# Reading a minibinder interface, mutation by mutation

The target is a UspA domain-containing protein from Cyanophyceae.

Target sequence: MKFLVAIDGSQASENALAKALTFATPLKAEIVLLTVVEPLSSYIPEVMLPTGDWVGWRGLPDIELERKILSAGQTLLQKAQDTCQSAQIDGRTRLETGQPRDVICYVAKEESPDLVIVGSRGLGSVERLMLGSVSDYVVHHCASPVLVVR

Starting minibinder: DDEDRYIVLLANSDGEIDFELSFKISDRFRVKKILKEIYKQEGPPDFVLYERVDGEIKIIFATDDIEEFLEEIEQ

Predicted complex (target, then binder):
């Protein structure tokens, strides 16, 4: 039995992991923890000045910002892995770059989990939406069974 | 996207959705094992609303009897 749990730092993903652990123990499931970071092009628009020059929004080097984004993803996975350890479950980690909805479905195809577990909303979701765009996409397109924890 | 699936909403007595489950029909027996564990931990749902998605055609069922739902997905 293998679970794939998507972690994005939202309360919904934390609730999903906590619930996944309650099911994993009696089912003797192993857990794969997945965090997807979006490409740097998703965070920094290029801005043309009246002089014709292109600049980033704060003038920071793209490499430094990319490193901070990747480091934040690793911190999320470490926290999730520590949560698994507290429940006496091994949580293997995966950090991937790309569009979350596509990467979750791709990793599920690669890992062949018995269940993909996601929260109902992500960090960018409006509080009153029934499902976030990522979880809605995964529910309809994932090759593996999907559980949404609300 | 190329195989029909169930989309299942497990609701409490207030009509709030606690869990949503999506699976291809070929996975129905494996998912039944997971559903039984959910029921042991959480108690049975007050309502099960489910749909079978056959391409663009949706078939919607509702039951307050989990055993009726489990029998339906085995067909």
């Amino acid at each position: 039995m293998k679970f794939l749990v998507a972690i994005d730092g939202s309360q919904a993903s934390e609730n999903a992991l906590a619930k996944a652990l309650t099911f994993a123990t009696p089912l003797k499931a192993e857990i794969v923890l997945l965090t997807v970071v979006e490409p740097l092009s998703s965070y920094i628009p290029e801005v043309m000045l009246p002089t014709g020059d292109w600049v980033g929004w704060r003038g920071l080097p793209d490499i430094e910002l990319e490193r901070k984004i990747l480091s934040a993803g690793q911190t999320l996975l470490q926290k999730a892995q520590d949560t698994c350890q507290s429940a006496q479950i091994d949580g293997r980690t995966r950090l991937e770059t790309g569009q979350p909805r596509d990467v979750i479905c791709y990793v599920a195809k690669e890992e062949s989990p018995d269940l993909v577990i996601v929260g109902s909303r992500g960090l960018g979701s409006v509080e009153r939406l029934m499902l976030g765009s990522v979880s809605d996409y995964v529910v309809h397109h994932c090759a593996s069974p999907v559980l949404v924890v609300r | 996207d190329d195989e029909d699936r169930y989309i299942v909403l497990l609701a409490n007595s207030d009509g709030e959705i606690d869990f949503e489950l999506s699976f291809k029909i070929s996975d129905r027996f494996r998912v039944k094992k997971i559903l039984k564990e959910i029921y042991k931990q959480e108690g049975p749902p007050d309502f099960v609303l489910y749909e079978r998605v056959d391409g663009e055609i949706k078939i919607i069922f509702a039951t307050d009897d989990i055993e009726e739902f489990l029998e339906e997905i085995e067909q």

Nothing here has been measured: every structure and every effect on binding is a model's prediction.

## 1. Positions 21 and 38

The model suggests that mutating leucine 21 to isoleucine and isoleucine 38 to serine leaves affinity lower than before. In the binder's second strand, Ile21 keeps leucine's contact with target Leu147. In its first helix, Ile38 rests against target Phe23 and Leu147, whereas serine reaches only Phe23, adding a hydrogen bond to its backbone. That bond probably compensates poorly for the lost hydrophobic packing. The starting sequence remains the working design.

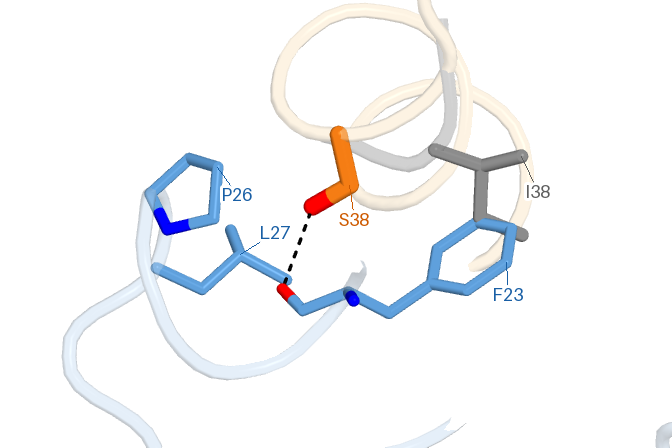
Isoleucine 38 to serine near target Phe23, Pro26 and Leu27, with the old binder laid onto the new pose; the old side chain is gray, the new one orange and the target's residues blue. Here and below, any dashes link polar atoms that lie close in one sampled model; the text counts only contacts that most of the models share.

## 2. Positions 41 and 42

With the working design as the baseline, glutamine 41 to serine plus glutamate 42 to isoleucine keeps predicted affinity about level. Both sit in the binder's first helix. Ser41 still touches target Phe23, while Ile42 gives up a salt bridge to target Lys19, which therefore seems dispensable. Neither mutation is kept.

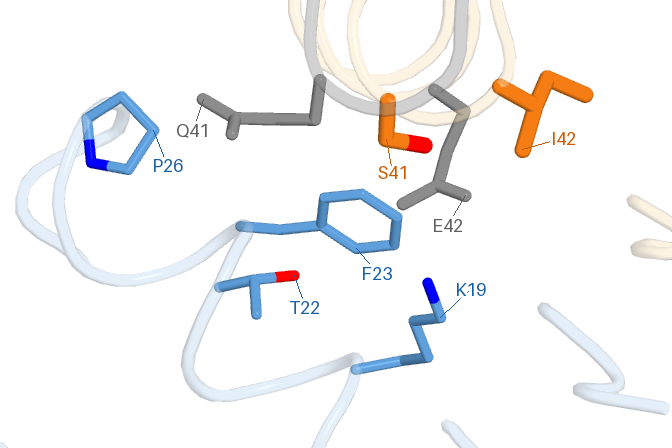
Glutamine 41 to serine and glutamate 42 to isoleucine, with target Lys19, Thr22, Phe23 and Pro26.

## 3. Positions 20 and 48

If the binder undergoes glutamate 20 to alanine and valine 48 to threonine, its complex is predicted to form more readily. Ala20, in the second strand, keeps the backbone hydrogen bond to target Val148 but loses glutamate's packing there and its salt bridge to target Arg150. Thr48, in the third strand, only grazes target Val126.

Binder Glu16 now pairs with target Arg150, and binder Leu9 and Ile17 reach target Leu129 and Leu123. Removing a charge from hydrophobic surroundings may help, though neither mutation is tested alone. Both enter the working design.

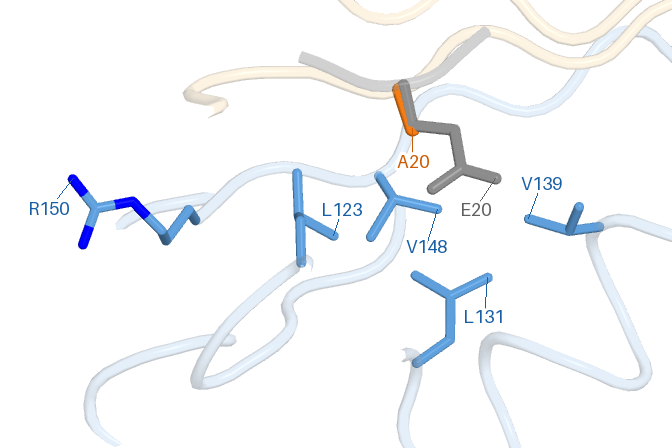
Glutamate 20 to alanine, with target Leu123, Leu131, Val139, Val148 and Arg150.

## 4. Positions 9 and 22

The model suggests that leucine 9 to methionine with serine 22 to tyrosine leaves affinity far lower. Met9, in the first strand, loses leucine's contact with target Leu129. Tyr22, in the second, spreads across target Leu131, Val139 and Val148 but lacks serine's hydrogen bond to the Val139 backbone. The ring may be too bulky here, and the pair is dropped.

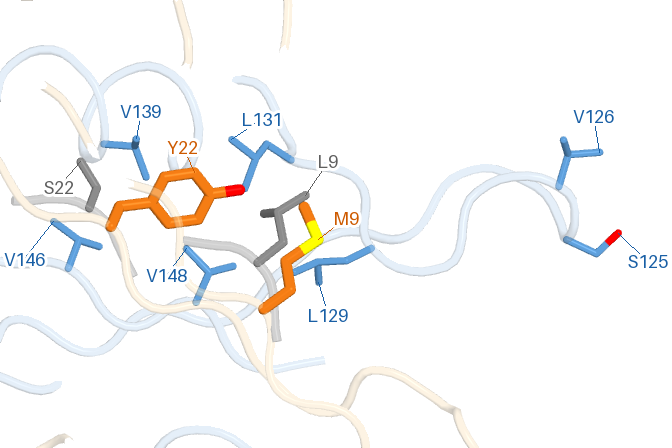
Serine 22 to tyrosine and leucine 9 to methionine, with target Leu129, Leu131, Val139 and Val148.

## 5. Positions 38 and 52

Against the working design, isoleucine 38 to histidine plus arginine 52 to lysine sharply lowers predicted affinity. His38 trades target Leu147 for Thr22, so a polar replacement again leaves the hydrophobic contact unmade. Lys52, in the third strand, still bonds to target His140 but loses arginine's hold on that residue's backbone. Either loss could matter, and both mutations are discarded.

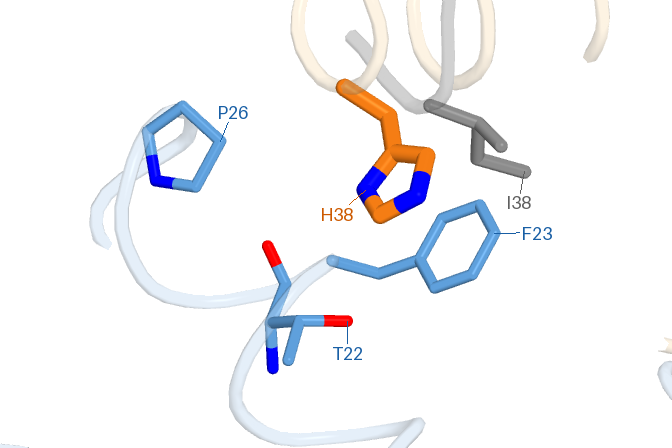
Isoleucine 38 to histidine near target Thr22, Phe23 and Pro26, with the old binder laid onto the new pose.

## 6. Positions 30 and 41

With arginine 30 to lysine and glutamine 41 to glutamate, the complex is expected to form much less readily. Lys30, in the first helix, preserves the salt bridge to target Asp114 but not the hydrogen bond to the Pro113 backbone. Glu41 loses glutamine's contacts with target Thr22 and Phe23, and binder Arg5 lets go of target Val139, His140 and Cys142. Keeping a charge apparently need not preserve the surrounding network. The working design stands.

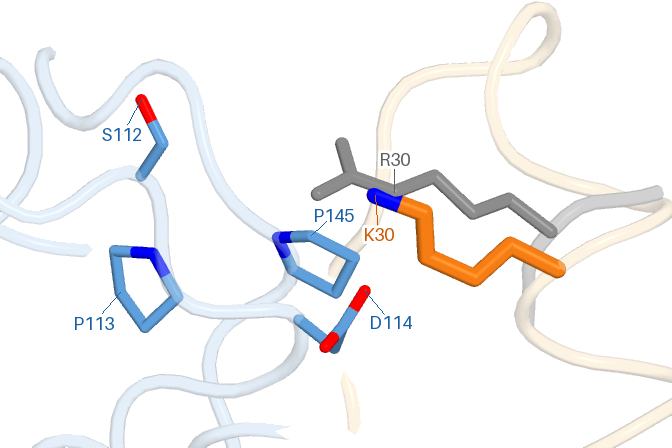
Arginine 30 to lysine, with target Pro113, Asp114 and Pro145.

## 7. Positions 19 and 30

The model suggests that phenylalanine 19 to methionine with arginine 30 to isoleucine leaves affinity lower. Met19, in the second strand, touches the same target residues as phenylalanine (Lys19, Phe23, Leu147 and Val149), though perhaps less snugly than a rigid ring. Ile30 lies against target Met1 and Asp114 but can form neither arginine's salt bridge nor its hydrogen bond. Neither mutation is retained.

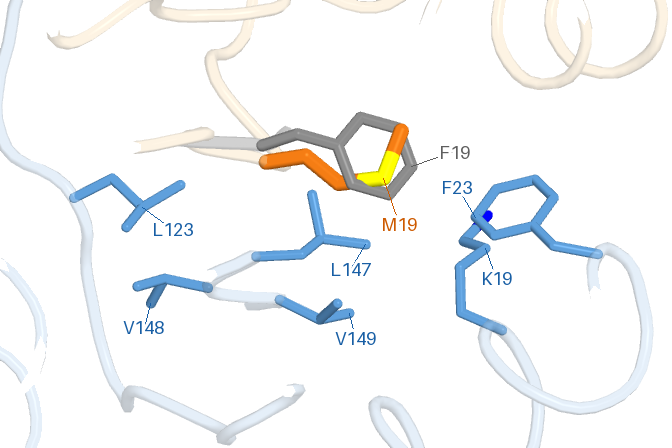
Phenylalanine 19 to methionine, with target Lys19, Phe23, Leu147 and Val149.

## 8. Positions 20 and 41

Relative to the working design, alanine 20 to isoleucine plus glutamine 41 to tyrosine keeps computed affinity near baseline. Ile20 adds packing against target Leu131 and Val148. Tyr41 leans on target Thr22 and Pro26 without glutamine's hydrogen bonds, and binder Glu16 and Asp18 lose their salt bridges to target Arg150. Gains and losses may cancel, and the pair is set aside.

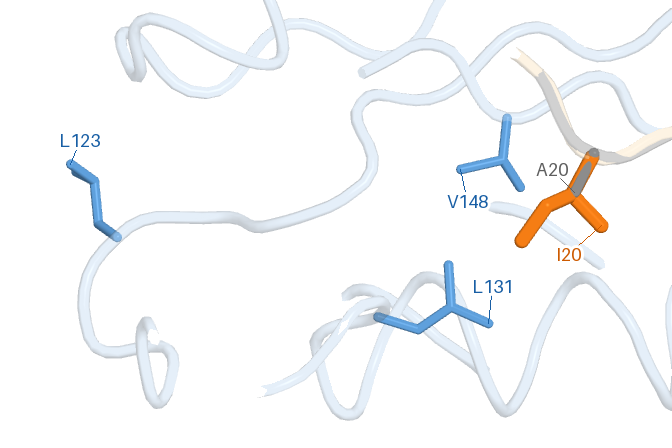
Alanine 20 to isoleucine, with target Leu123, Leu131 and Val148.

## 9. Positions 2 and 22

If the binder undergoes aspartate 2 to asparagine and serine 22 to arginine, the modelled complex forms far less readily. Asp2, in a loop, only brushes target His141, and asparagine makes no lasting contact. Arg22 retains serine's bonds to target Val139 and Val146, but binder Arg5 loses target Val139, His140 and Cys142. A long, positive newcomer plausibly crowds out Arg5. Both mutations are dropped.

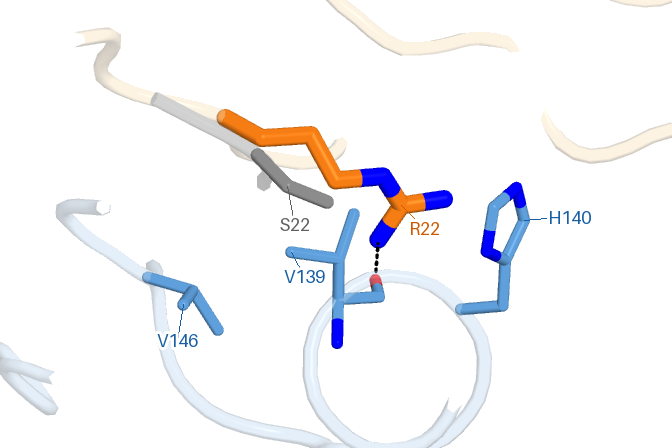
Serine 22 to arginine, with target Val139, His140 and Val146.

## 10. Positions 20 and 37

The model suggests that alanine 20 to methionine with glutamate 37 to valine leaves affinity about where it was. Met20 reaches target Leu131, Val139 and Val148, while binder Ile7 loses Val139. Val37, in the first helix, covers target Phe23, Pro26 and Leu27 as glutamate does, so charge seems unnecessary there. The working design is unchanged.

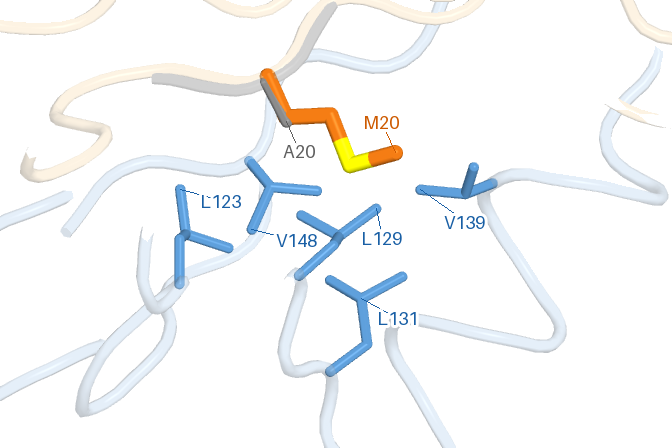
Alanine 20 to methionine, with target Leu131, Val139 and Val148.

## 11. Positions 17 and 24

Compared with the working design, isoleucine 17 to valine plus lysine 24 to alanine holds predicted affinity roughly steady. Val17, in the loop before the second strand, keeps target Leu123, Ser125 and the backbone bond to Arg150, but loses Val126. Ala24, in that strand, no longer touches target Ala143. These lost contacts appear minor, and the pair is not adopted.

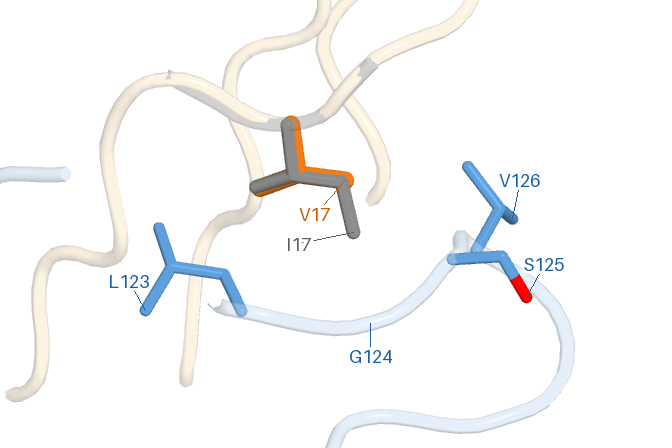
Isoleucine 17 to valine, with target Leu123, Gly124, Ser125 and Val126.

## 12. Positions 22 and 31

With serine 22 to valine and valine 31 to alanine, the complex is predicted to form less readily. Val22 has no hydroxyl to bond with the backbone of target Val139. Ala31, in the first helix, nearly loses the contact that valine makes with target Pro145. Either could explain the decline, and neither is kept.

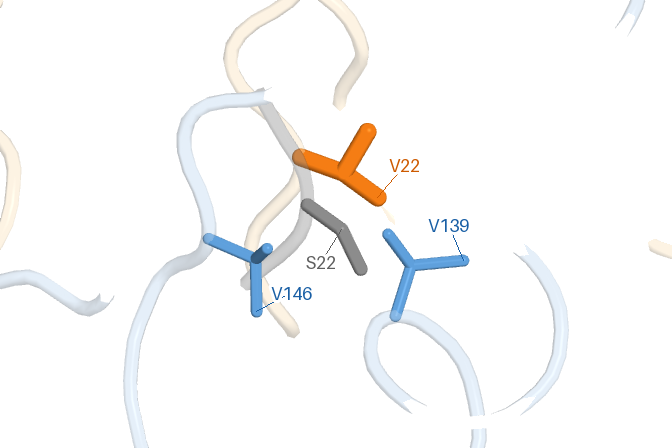
Serine 22 to valine, with target Val139 and Val146.

## 13. Positions 22 and 41

The model suggests that serine 22 to threonine with glutamine 41 to tryptophan leaves affinity lower. Thr22 has a hydroxyl yet misses the hydrogen bond to target Val139, perhaps because its extra methyl group restricts its orientation. Trp41 covers target Thr22 and Phe23 without glutamine's hydrogen bonds. The working design stands.

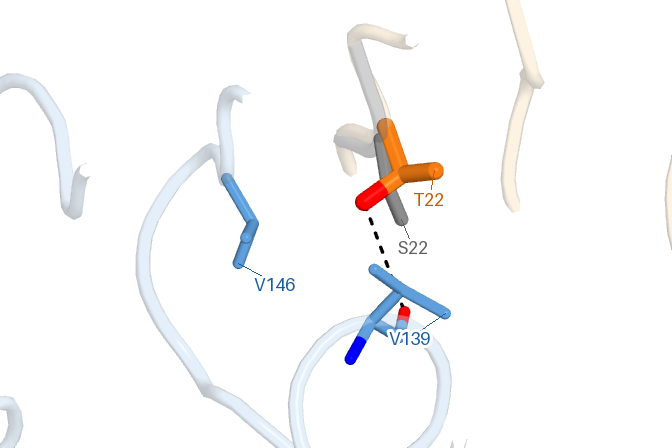
Serine 22 to threonine, with target Val139 and Val146.

## 14. Positions 38 and 41

Taking the working design as the baseline, isoleucine 38 to arginine plus glutamine 41 to leucine lowers predicted affinity. Arg38 hydrogen-bonds to target Thr22 but, like serine and histidine, misses Leu147. Leu41 makes no stable contact, and binder Arg5 loses its hydrogen bonds to the target backbone. The pattern suggests that position 38 needs a hydrophobic side chain. The pair is discarded.

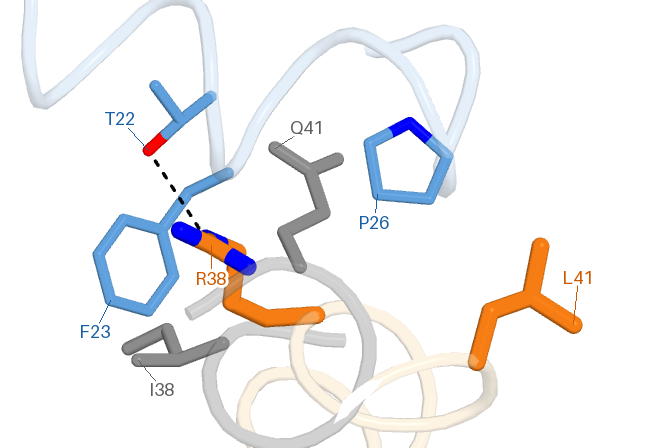
Isoleucine 38 to arginine and glutamine 41 to leucine near target Thr22, Phe23 and Pro26, with the old binder laid onto the new pose.

## 15. Positions 22 and 37

If the binder undergoes serine 22 to arginine and glutamate 37 to valine, its complex is expected to form less readily. Both positions keep their contacts, but binder Arg5 again loses target Val139 and Cys142, this time bonding to the His140 backbone. Since Val37 appears tolerated in design 10, Arg22 is the likelier cause. Neither is carried forward.

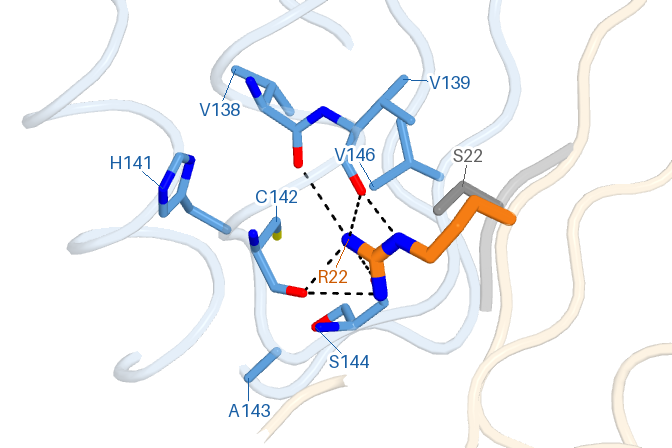
Serine 22 to arginine, with target Val139, His141, Cys142 and Val146.

## 16. Positions 20 and 34

The model suggests that alanine 20 to asparagine with isoleucine 34 to phenylalanine leaves affinity essentially unchanged. Asn20 touches target Val148 and hydrogen-bonds to Arg150. Phe34, in the first helix, keeps target Leu115 and exchanges Met1 for Phe23 and Leu147. Binder Glu16 loses its salt bridge and Ile17 loses packing, possibly offsetting those gains. The pair is set aside.

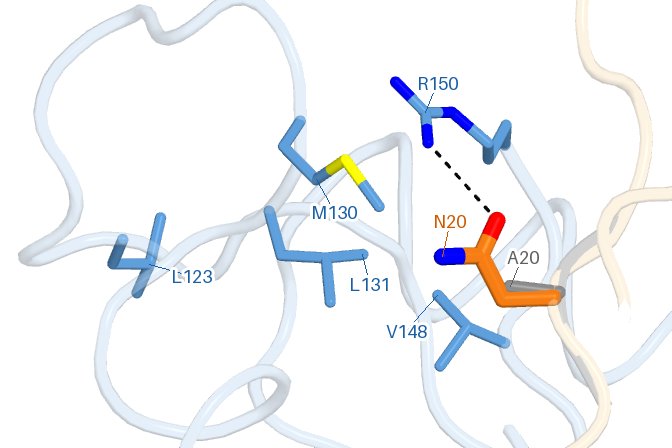
Alanine 20 to asparagine, with target Leu131, Val148 and Arg150.

## 17. Positions 17 and 37

Against the working design, isoleucine 17 to leucine plus glutamate 37 to glutamine keeps computed affinity about level. Leu17 still fits against target Leu123, Ser125 and Val126, though the backbone bond to Arg150 goes. Gln37 keeps target Pro26 and Leu27 but loses Phe23. Both positions seem to accept similar side chains, and the working design stays.

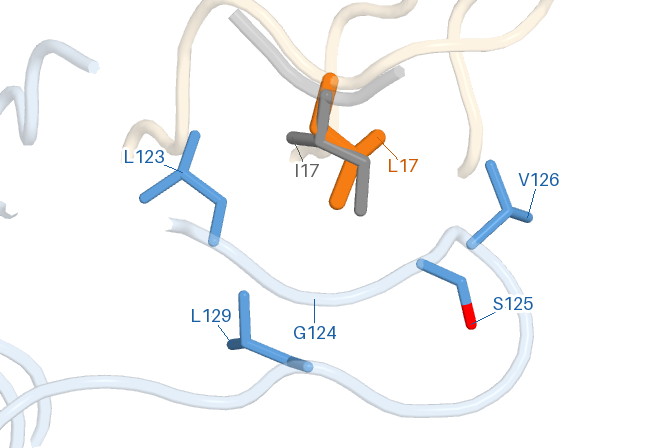
Isoleucine 17 to leucine, with target Leu123, Ser125 and Val126.

## 18. Positions 19 and 22

With phenylalanine 19 to histidine and serine 22 to asparagine, the complex is predicted to form much less readily. His19 loses target Phe23 and places a polar ring against Leu147 and Val149. Asn22 fails to reproduce serine's hydrogen bond to target Val139. Both changes plausibly weaken the strand's fit, and both are dropped.

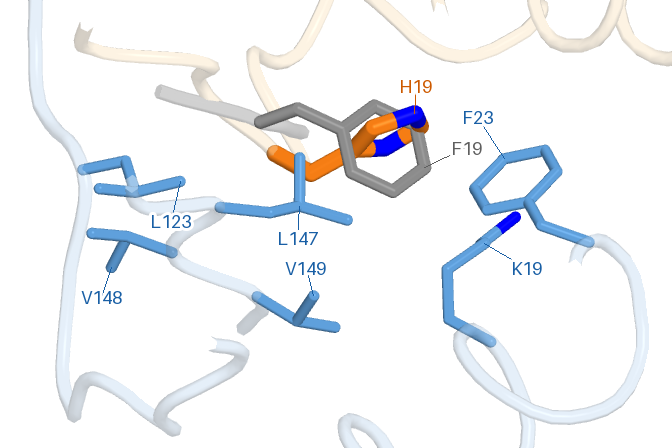
Phenylalanine 19 to histidine, with target Lys19, Phe23, Leu147 and Val149.

## 19. Positions 17 and 20

The model suggests that isoleucine 17 to valine with alanine 20 to leucine leaves affinity higher than before. Val17 keeps isoleucine's contacts and adds packing and a backbone hydrogen bond with target Gly124. Leu20 keeps its backbone bond and reaches target Leu129, Leu131, Val139 and Val148, a hydrophobic patch that alanine leaves uncovered.

Designs containing Val17, Ile20 or Met20 with other partners show no predicted gain, so leucine's particular shape, or the combination, may be what counts. Both mutations enter the working design.

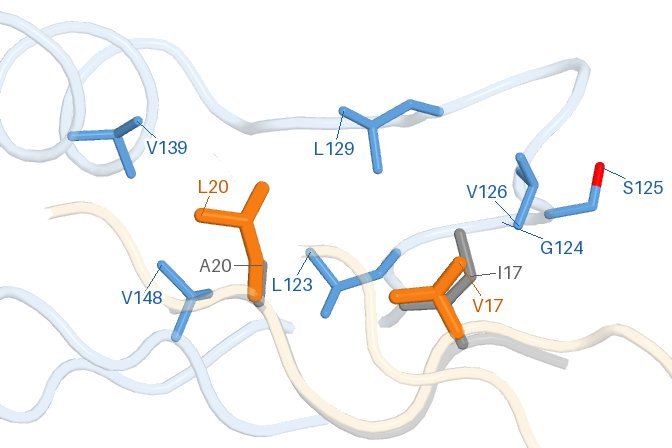
Isoleucine 17 to valine and alanine 20 to leucine, with target Leu123, Gly124, Leu129, Val139 and Val148.

## What the target asks of a binder

Design 19 is the best overall, with a confidently modelled interface and higher predicted affinity than the start. It carries isoleucine 17 to valine, glutamate 20 to leucine and valine 48 to threonine.

Final sequence: DDEDRYIVLLANSDGEVDFLLSFKISDRFRVKKILKEIYKQEGPPDFTLYERVDGEIKIIFATDDIEEFLEEIEQ

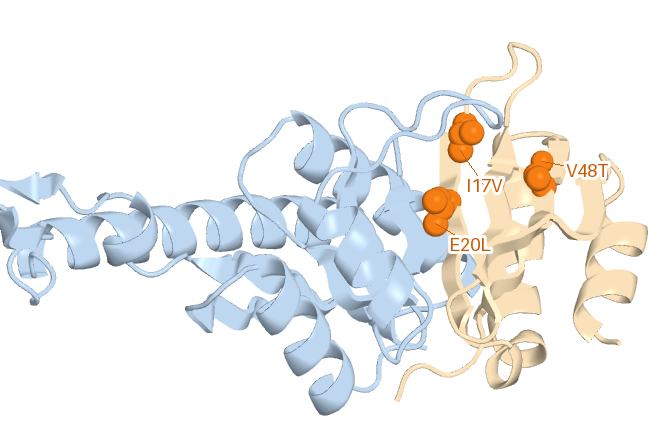
The final complex, with the target pale blue, the binder pale orange and the side chains that differ from the start as orange spheres.

The predictions favor a binder strand that pairs its backbone with target Val146, Val148 and Arg150. Along it, they favor phenylalanine at 19 against target Phe23, Leu147 and Val149, and leucine at 20 in the patch around target Leu131, together with valine at 17 beside the target's Leu123–Val126 loop. Position 22 appears to need serine, which bonds to the backbone of target Val139 while leaving room for binder Arg5. Every design with a larger residue there fares worse, although each also carries another mutation.

Beyond the strand, the predictions favor hydrophobic Ile38 against target Phe23 and Leu147, Arg30 beside target Asp114, and Arg52 at target His140. Binder positions 24, 34, 37 and 42 look more forgiving, and results at 41 are mixed. The changes to avoid, on these predictions, are added bulk at 22, polar side chains at 19 or 38, and substitutions that cost the binder's arginines their hydrogen bonds to the target backbone.